Engineer: The binder covers a patch of helix, strand and loop on the bacterial phosphocarrier protein HPr.

The target sequence: MHKKTIMLNSDEGLHARPAAKFVQKANKYQSEIEIEFCGSRVNGKSIIGIMSLGAYPGENITIMANGVDEKKAVEDLINFLQSGYKEI

The starting design, a 70-residue minibinder: SQAEKDLERAEMVGKLYDELRPELKRKNPGLLDEMRRDIIAAVNRVIEPAELKRELEKIKKKMIAKAANQ

The two are predicted to dock like this:
């Protein structure tokens, strides 16, 4: 398992539209993906799961991945979140 | 489809957070934590958007009442 905690720095946080883009990216990895916030954990490949956390800009979240590509998954997902949900 | 139901459910959850989070975060962060747990439990228990809407209204009323008594 690989995990990293980051601060959400976009104006949008993890509401419906950015959450959908995150899910699309997370589904490209074989690893299981989870997001933890305030002691709650949800499936990072599930839009309703992510939205149920209520994570807003300026808050810290933890992205966790478990699988063959876990380090790549965490690294890429963090870069995506910190780039304001833009693909490179 | 299930994807459409999940998006509709996600939008309902987002609206509830938008409405209540600013005041709860500022004045009663423990109650915000309780609301988050209640929302996650409801989402995991209820698949249909109409039924989830009713559950979220119950959570909203509970949070408003608790916030008013503190």
């Amino acid at each position: 398992m690989h995990k990293k905690t980051i601060m959400l720095n976009s104006d949008e946080g993890l509401h419906a539209r950015p959450a959908a883009k995150f899910v699309q990216k997370a589904n490209k990895y074989q690893s299981e993906i989870e997001i933890e916030f305030c002691g709650s954990r949800v499936n990072g490949k599930s839009i309703i799961g992510i939205m149920s956390l209520g994570a807003y800009p300026g808050e810290n979240i933890t992205i966790m991945a478990n699988g063959v590509d876990e380090k790549k998954a965490v690294e890429d997902l963090i870069n995506f979140l910190q780039s304001g949900y833009k693909e490179i | 489809s299930q994807a459409e139901k999940d998006l509709e459910r996600a939008e309902m959850v987002g609206k509830l957070y938008d409405e209540l989070r600013p005041e709860l975060k500022r004045k009663n962060p423990g109650l915000l934590d309780e609301m988050r747990r209640d929302i996650i439990a409801a989402v995991n228990r209820v698949i249909e958007p109409a039924e989830l809407k009713r559950e979220l209204e119950k959570i909203k009323k509970k949070m408003i009442a608790k916030a008013a008594n503190q």

How do they meet?

Analyst: Binder helices 1 and 2 lie across the target's hydrophobic I48, M51 and L53 and reach toward its Y56 and E59. Every structure and binding change here is a model's prediction, not a measurement.

Engineer: What happens with R21E in binder helix 1 and R36V in helix 2?

Analyst: Predicted affinity is far lower, and the mutant has no reliable pose. R21 forms a salt bridge with target E59, which glutamate would probably repel. R36 rests against target F37, C38 and L53 and hydrogen-bonds to the L53 backbone, which valine's side chain cannot do. Either change could be responsible.

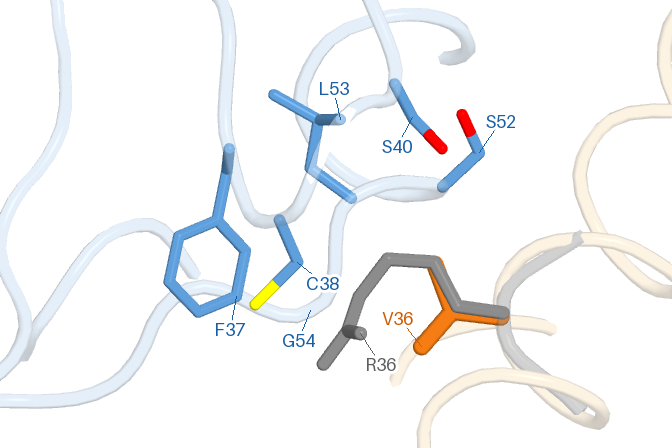
R36V laid onto the earlier pose near target F37, C38 and L53, with the old side chain gray, the new orange and target residues blue. Dashes in these pictures mark polar contacts in a single prediction; only those that persist from model to model count as bonds in the text.

Engineer: And G14F with R21F, both in helix 1?

Analyst: The pair is expected to hurt. F14 gains packing against target A16 and M51, and F21 still touches target Y56, but R36 takes over the E59 salt bridge. Binder Y17 and D18 lose their hold on Y56, so the rings may displace the helix.

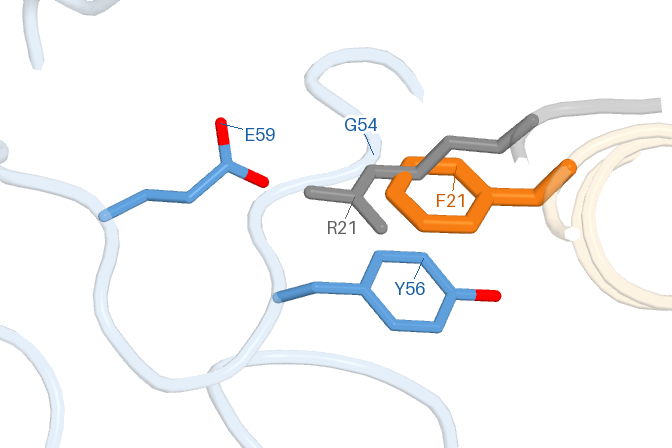
R21F beside target G54, Y56 and E59.

Engineer: What about R9M in helix 1 with I47D in a binder loop?

Analyst: Predicted affinity is higher, and this becomes the working design. Methionine packs against target I48 as arginine did, perhaps suiting that hydrophobic neighbor better without the charge. Binder position 47 makes no lasting contact either way. Binder D6, L7 and I40 gain packing while A10 leaves I48, but neither change can be credited alone.

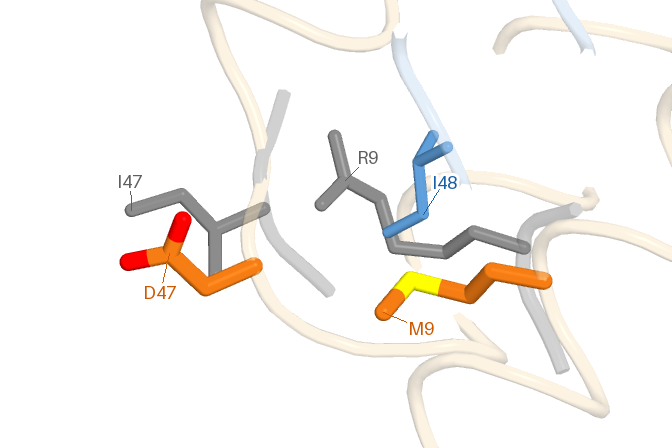
R9M and I47D, with target I48.

Engineer: How does D6S in helix 1 fare with I40Y in helix 2?

Analyst: Predicted affinity falls sharply. Serine gives up D6's contact with target I48. Tyrosine keeps target V42 and bonds to the target's R41 backbone, but loses S52. Binder Y17 and R36 also leave target L53, suggesting the ring crowds them.

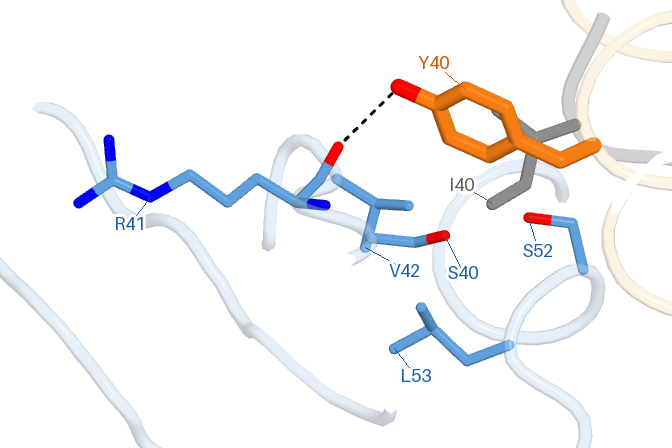
I40Y near target R41, V42 and S52.

Engineer: What does G14R do by itself?

Analyst: It leaves predicted affinity about level. Arginine packs against target M51, which glycine only grazes, but binder D6, A10 and V13 lose packing. The effects may cancel, and G14 stays.

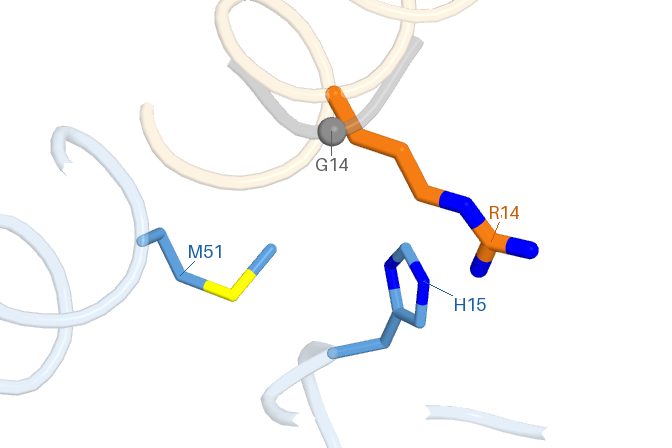
G14R beside target H15 and M51.

Engineer: And Y17L with I40L?

Analyst: These are expected to hurt badly, with no dependable pose emerging. Binder Y17 hydrogen-bonds to the target's S52 backbone and lies along S52 through G54 and Y56. Leucine has neither its ring nor its donor, and at binder 40 it branches differently from isoleucine. The effects can't be separated.

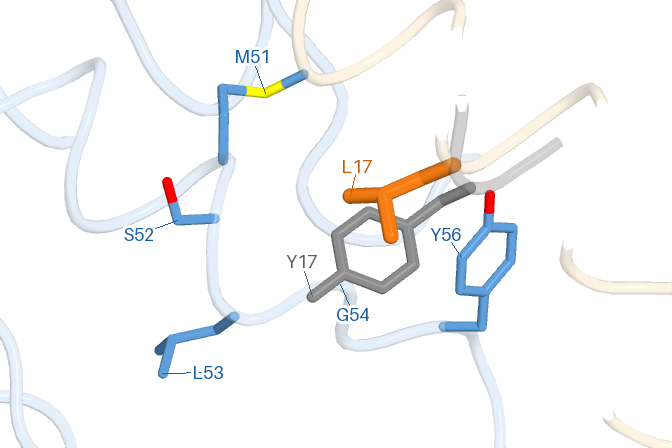
Y17L near target S52, L53, G54 and Y56.

Engineer: What about lysines, R21K and I40K?

Analyst: Predicted affinity is lower. K21 preserves the contacts with target Y56 and E59 and adds a bond to the G54 backbone. K40 trades packing on target V42 and S52 for a bond to the R41 backbone. That trade may be the cost, though helix 1 loses some packing too.

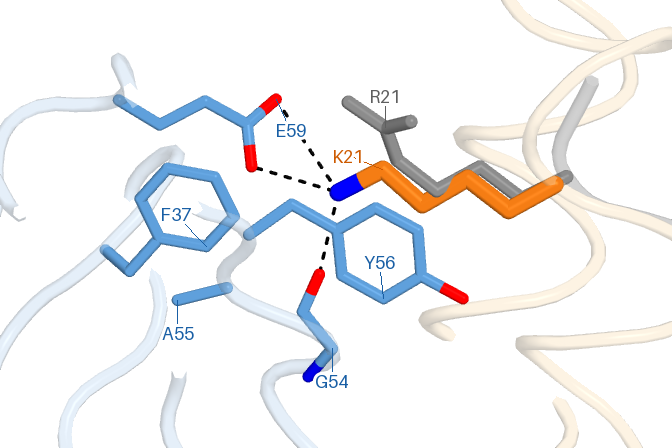
R21K near target G54, Y56 and E59.

Engineer: How about A10N in helix 1 and D33A in helix 2?

Analyst: The mutant's predicted affinity is much lower, and its pose is uncertain. A10 sits against target I47 and M51, where a larger, polar asparagine plausibly fits poorly. D33 only brushes target C38, though its loss could matter too.

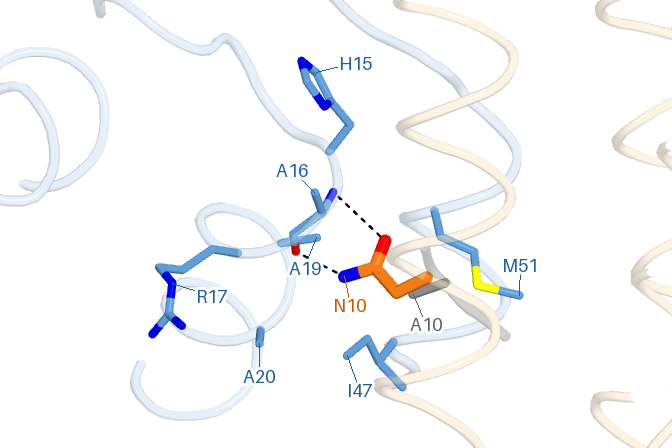
A10N near target A16, I47 and M51.

Engineer: And L7V in helix 1 with R36M?

Analyst: Together they are expected to hurt greatly, and the model finds no convincing placement. L7 touches target A16, which the shorter valine may miss. Methionine keeps much of R36's length but lacks its charge and its donor for the target's L53 backbone.

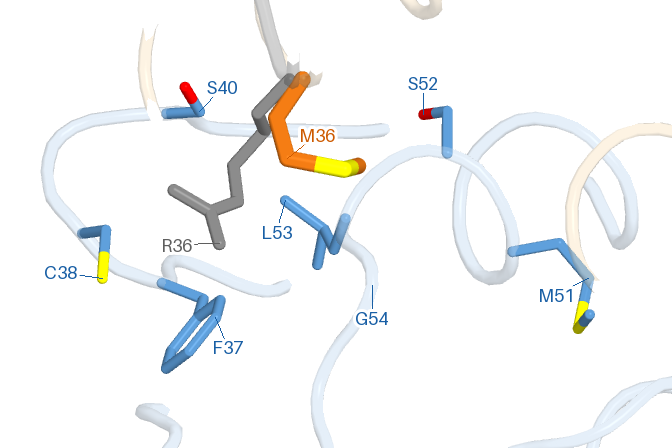
R36M laid onto the earlier pose near target F37, C38 and L53.

Engineer: What comes of Y17F with I40K?

Analyst: Predicted affinity drops. Phenylalanine retains most of the ring packing but, lacking the hydroxyl, loses the bond to target S52. K40 again swaps packing for hydrogen bonds, here to target S40 and R41, and binder R36 loses packing on C38 and L53. Both changes could contribute.

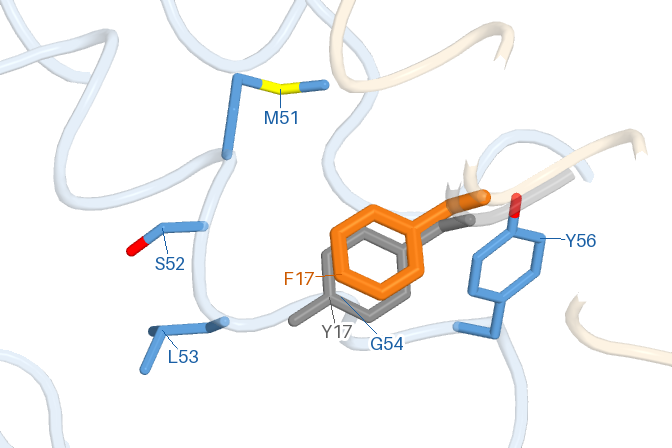
Y17F beside target S52, G54 and Y56.

Engineer: And D6N alone?

Analyst: Little difference is predicted. Similarly sized asparagine packs against target I48 just as aspartate does, so the charge seems unimportant. D6 stays.

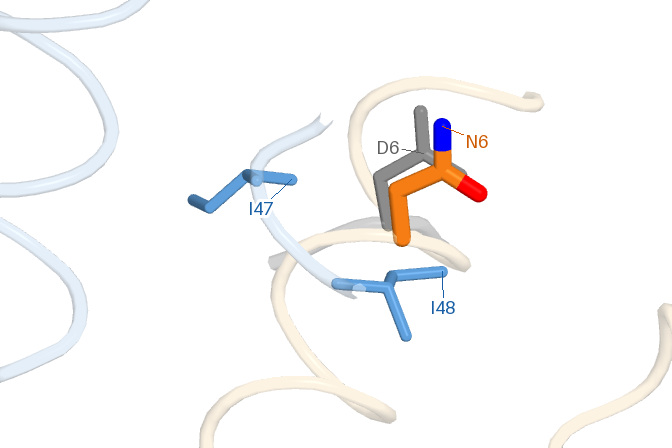
D6N beside target I47 and I48.

Engineer: What about E8I in helix 1?

Analyst: It is expected neither to help nor to hurt. Neither side chain holds onto the target, and although binder L7 loses target A16, that contact appears dispensable. E8 stays.

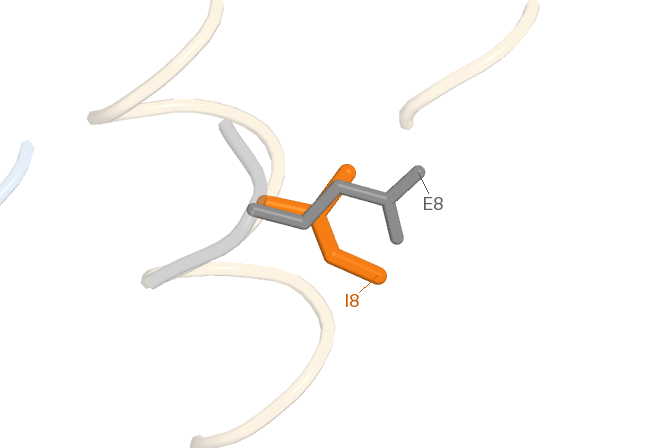
E8I, with no target residue close enough to show.

Engineer: And L52F in binder helix 3?

Analyst: That is expected to help, and it joins the working design. Phenylalanine reaches target I48, which leucine does not, while binder D6 and L7 lose their contacts. The larger hydrophobic side chain might cover I48 or settle the binder's own helices.

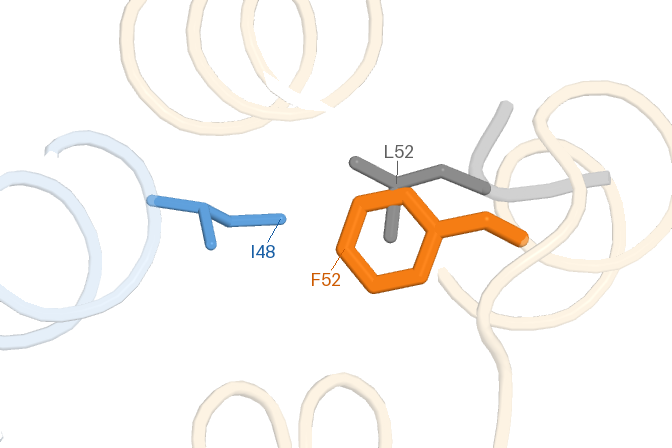
Binder L52F beside target I48.

Engineer: What does I40T do?

Analyst: It lowers predicted affinity steeply. Isoleucine packs against target V42 and S52, whereas the smaller, polar threonine scarcely reaches S52. This lone change suggests the spot needs hydrophobic bulk, and the earlier mutants hint that shape matters too.

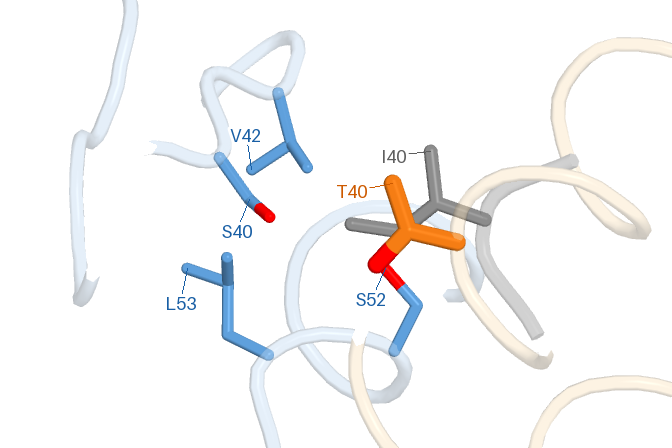
I40T near target V42 and S52.

Engineer: And R36H?

Analyst: Predicted affinity is far lower, with no trustworthy pose. Histidine is shorter and mostly neutral, so it probably cannot span target F37 and C38 while bonding to the L53 backbone.

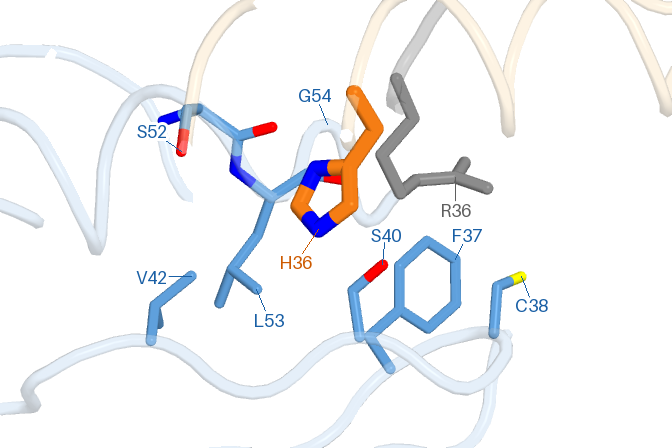
R36H near target F37, C38 and L53.

Engineer: How do R37E and I39V in helix 2 fare?

Analyst: They are expected to hurt, though the contacts don't show why. Binder 37 skims target S40 before and after, and valine still packs against target S52. The charge reversal or the smaller side chain might be responsible.

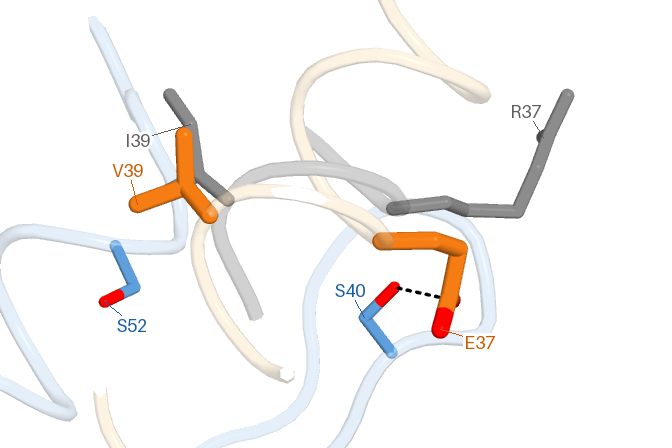
R37E and I39V near target S40 and S52.

Engineer: What about F52I?

Analyst: Predicted affinity is essentially unchanged, and F52 stays. Isoleucine loses the contact with target I48, so that contact alone is unlikely to explain phenylalanine's advantage over leucine.

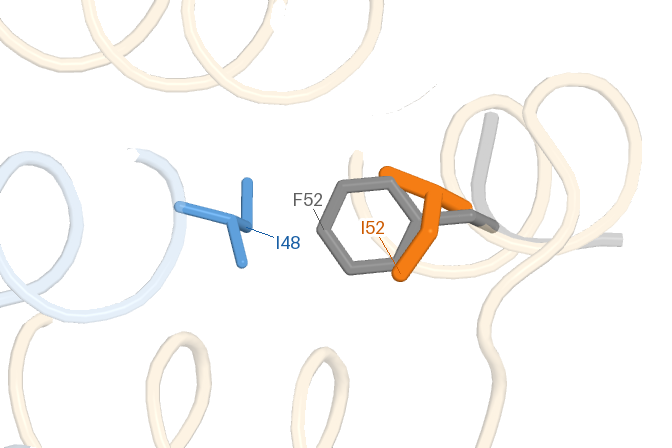
Binder F52I beside target I48.

Engineer: And R36M on its own?

Analyst: Predicted affinity plunges, again without a credible pose, so this change could account for the earlier result with L7V. A long hydrophobic chain apparently cannot replace arginine's charged, hydrogen-bonding tip near target L53.

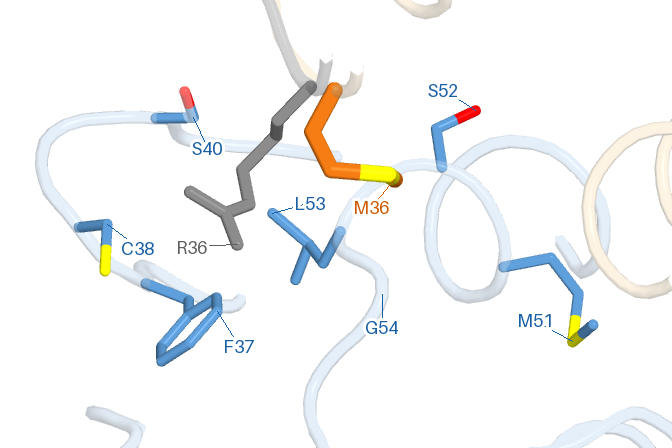
R36M alone, laid onto the earlier pose near target F37, C38 and L53.

Engineer: What about Y17H with A65E in helix 3?

Analyst: Predicted affinity rises, and both enter the working design. Histidine gives up target L53 but keeps packing on S52 and G54 and, unlike phenylalanine, bonds to the S52 backbone. Binder 65 stays off the target, while target I48 regains binder D6 and loses F52. A compact ring with a donor may suit this spot, but the credit can't be divided.

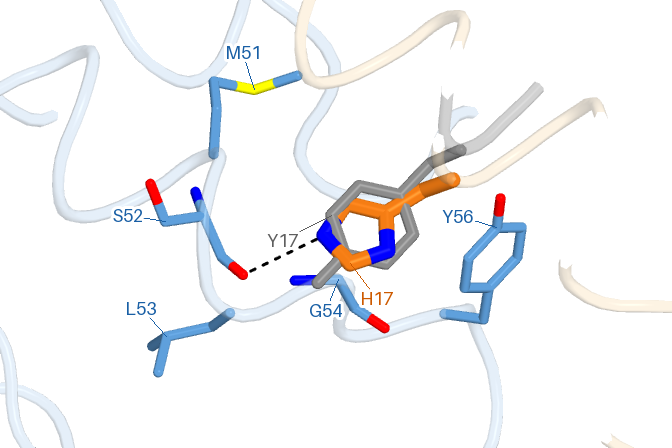
Y17H near target S52, L53 and G54.

Engineer: Which design comes out best overall?

Analyst: That one, carrying R9M, Y17H, I47D, L52F and A65E. Its modelled interface is confident, and its predicted affinity is far above the start's.

Its sequence: SQAEKDLEMAEMVGKLHDELRPELKRKNPGLLDEMRRDIIAAVNRVDEPAEFKRELEKIKKKMIEKAANQ

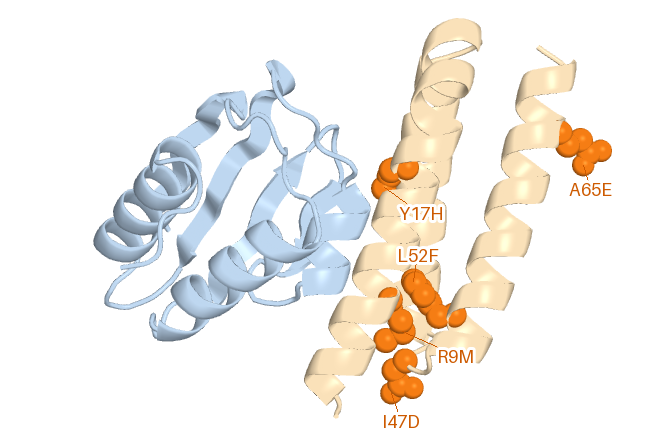
The final complex, with the target pale blue, the binder pale orange and the changed side chains as orange spheres.

Engineer: So what does this target want from a binder?

Analyst: The predictions favor arginine at binder 36, against target F37, C38 and L53, and isoleucine at binder 40, against target V42. Lone substitutions at either are very costly. Binder 17 appears to need a ring that can donate a hydrogen bond to the target's S52 backbone, with I39 packing nearby.

The favored design covers target I47, I48 and M51 with binder M9, A10, V13 and V43, mostly modest hydrophobic side chains. Binder D18 hydrogen-bonds to target Y56, and positive R21 pairs with target E59. Binder 6, 8 and 14 each tolerate a lone change without predicted gain.

Avoid replacing R36 or trading I40's packing for polar contacts. With less certainty, since those changes come in pairs, avoid enlarging A10, removing the donor at 17 or losing the positive charge at 21.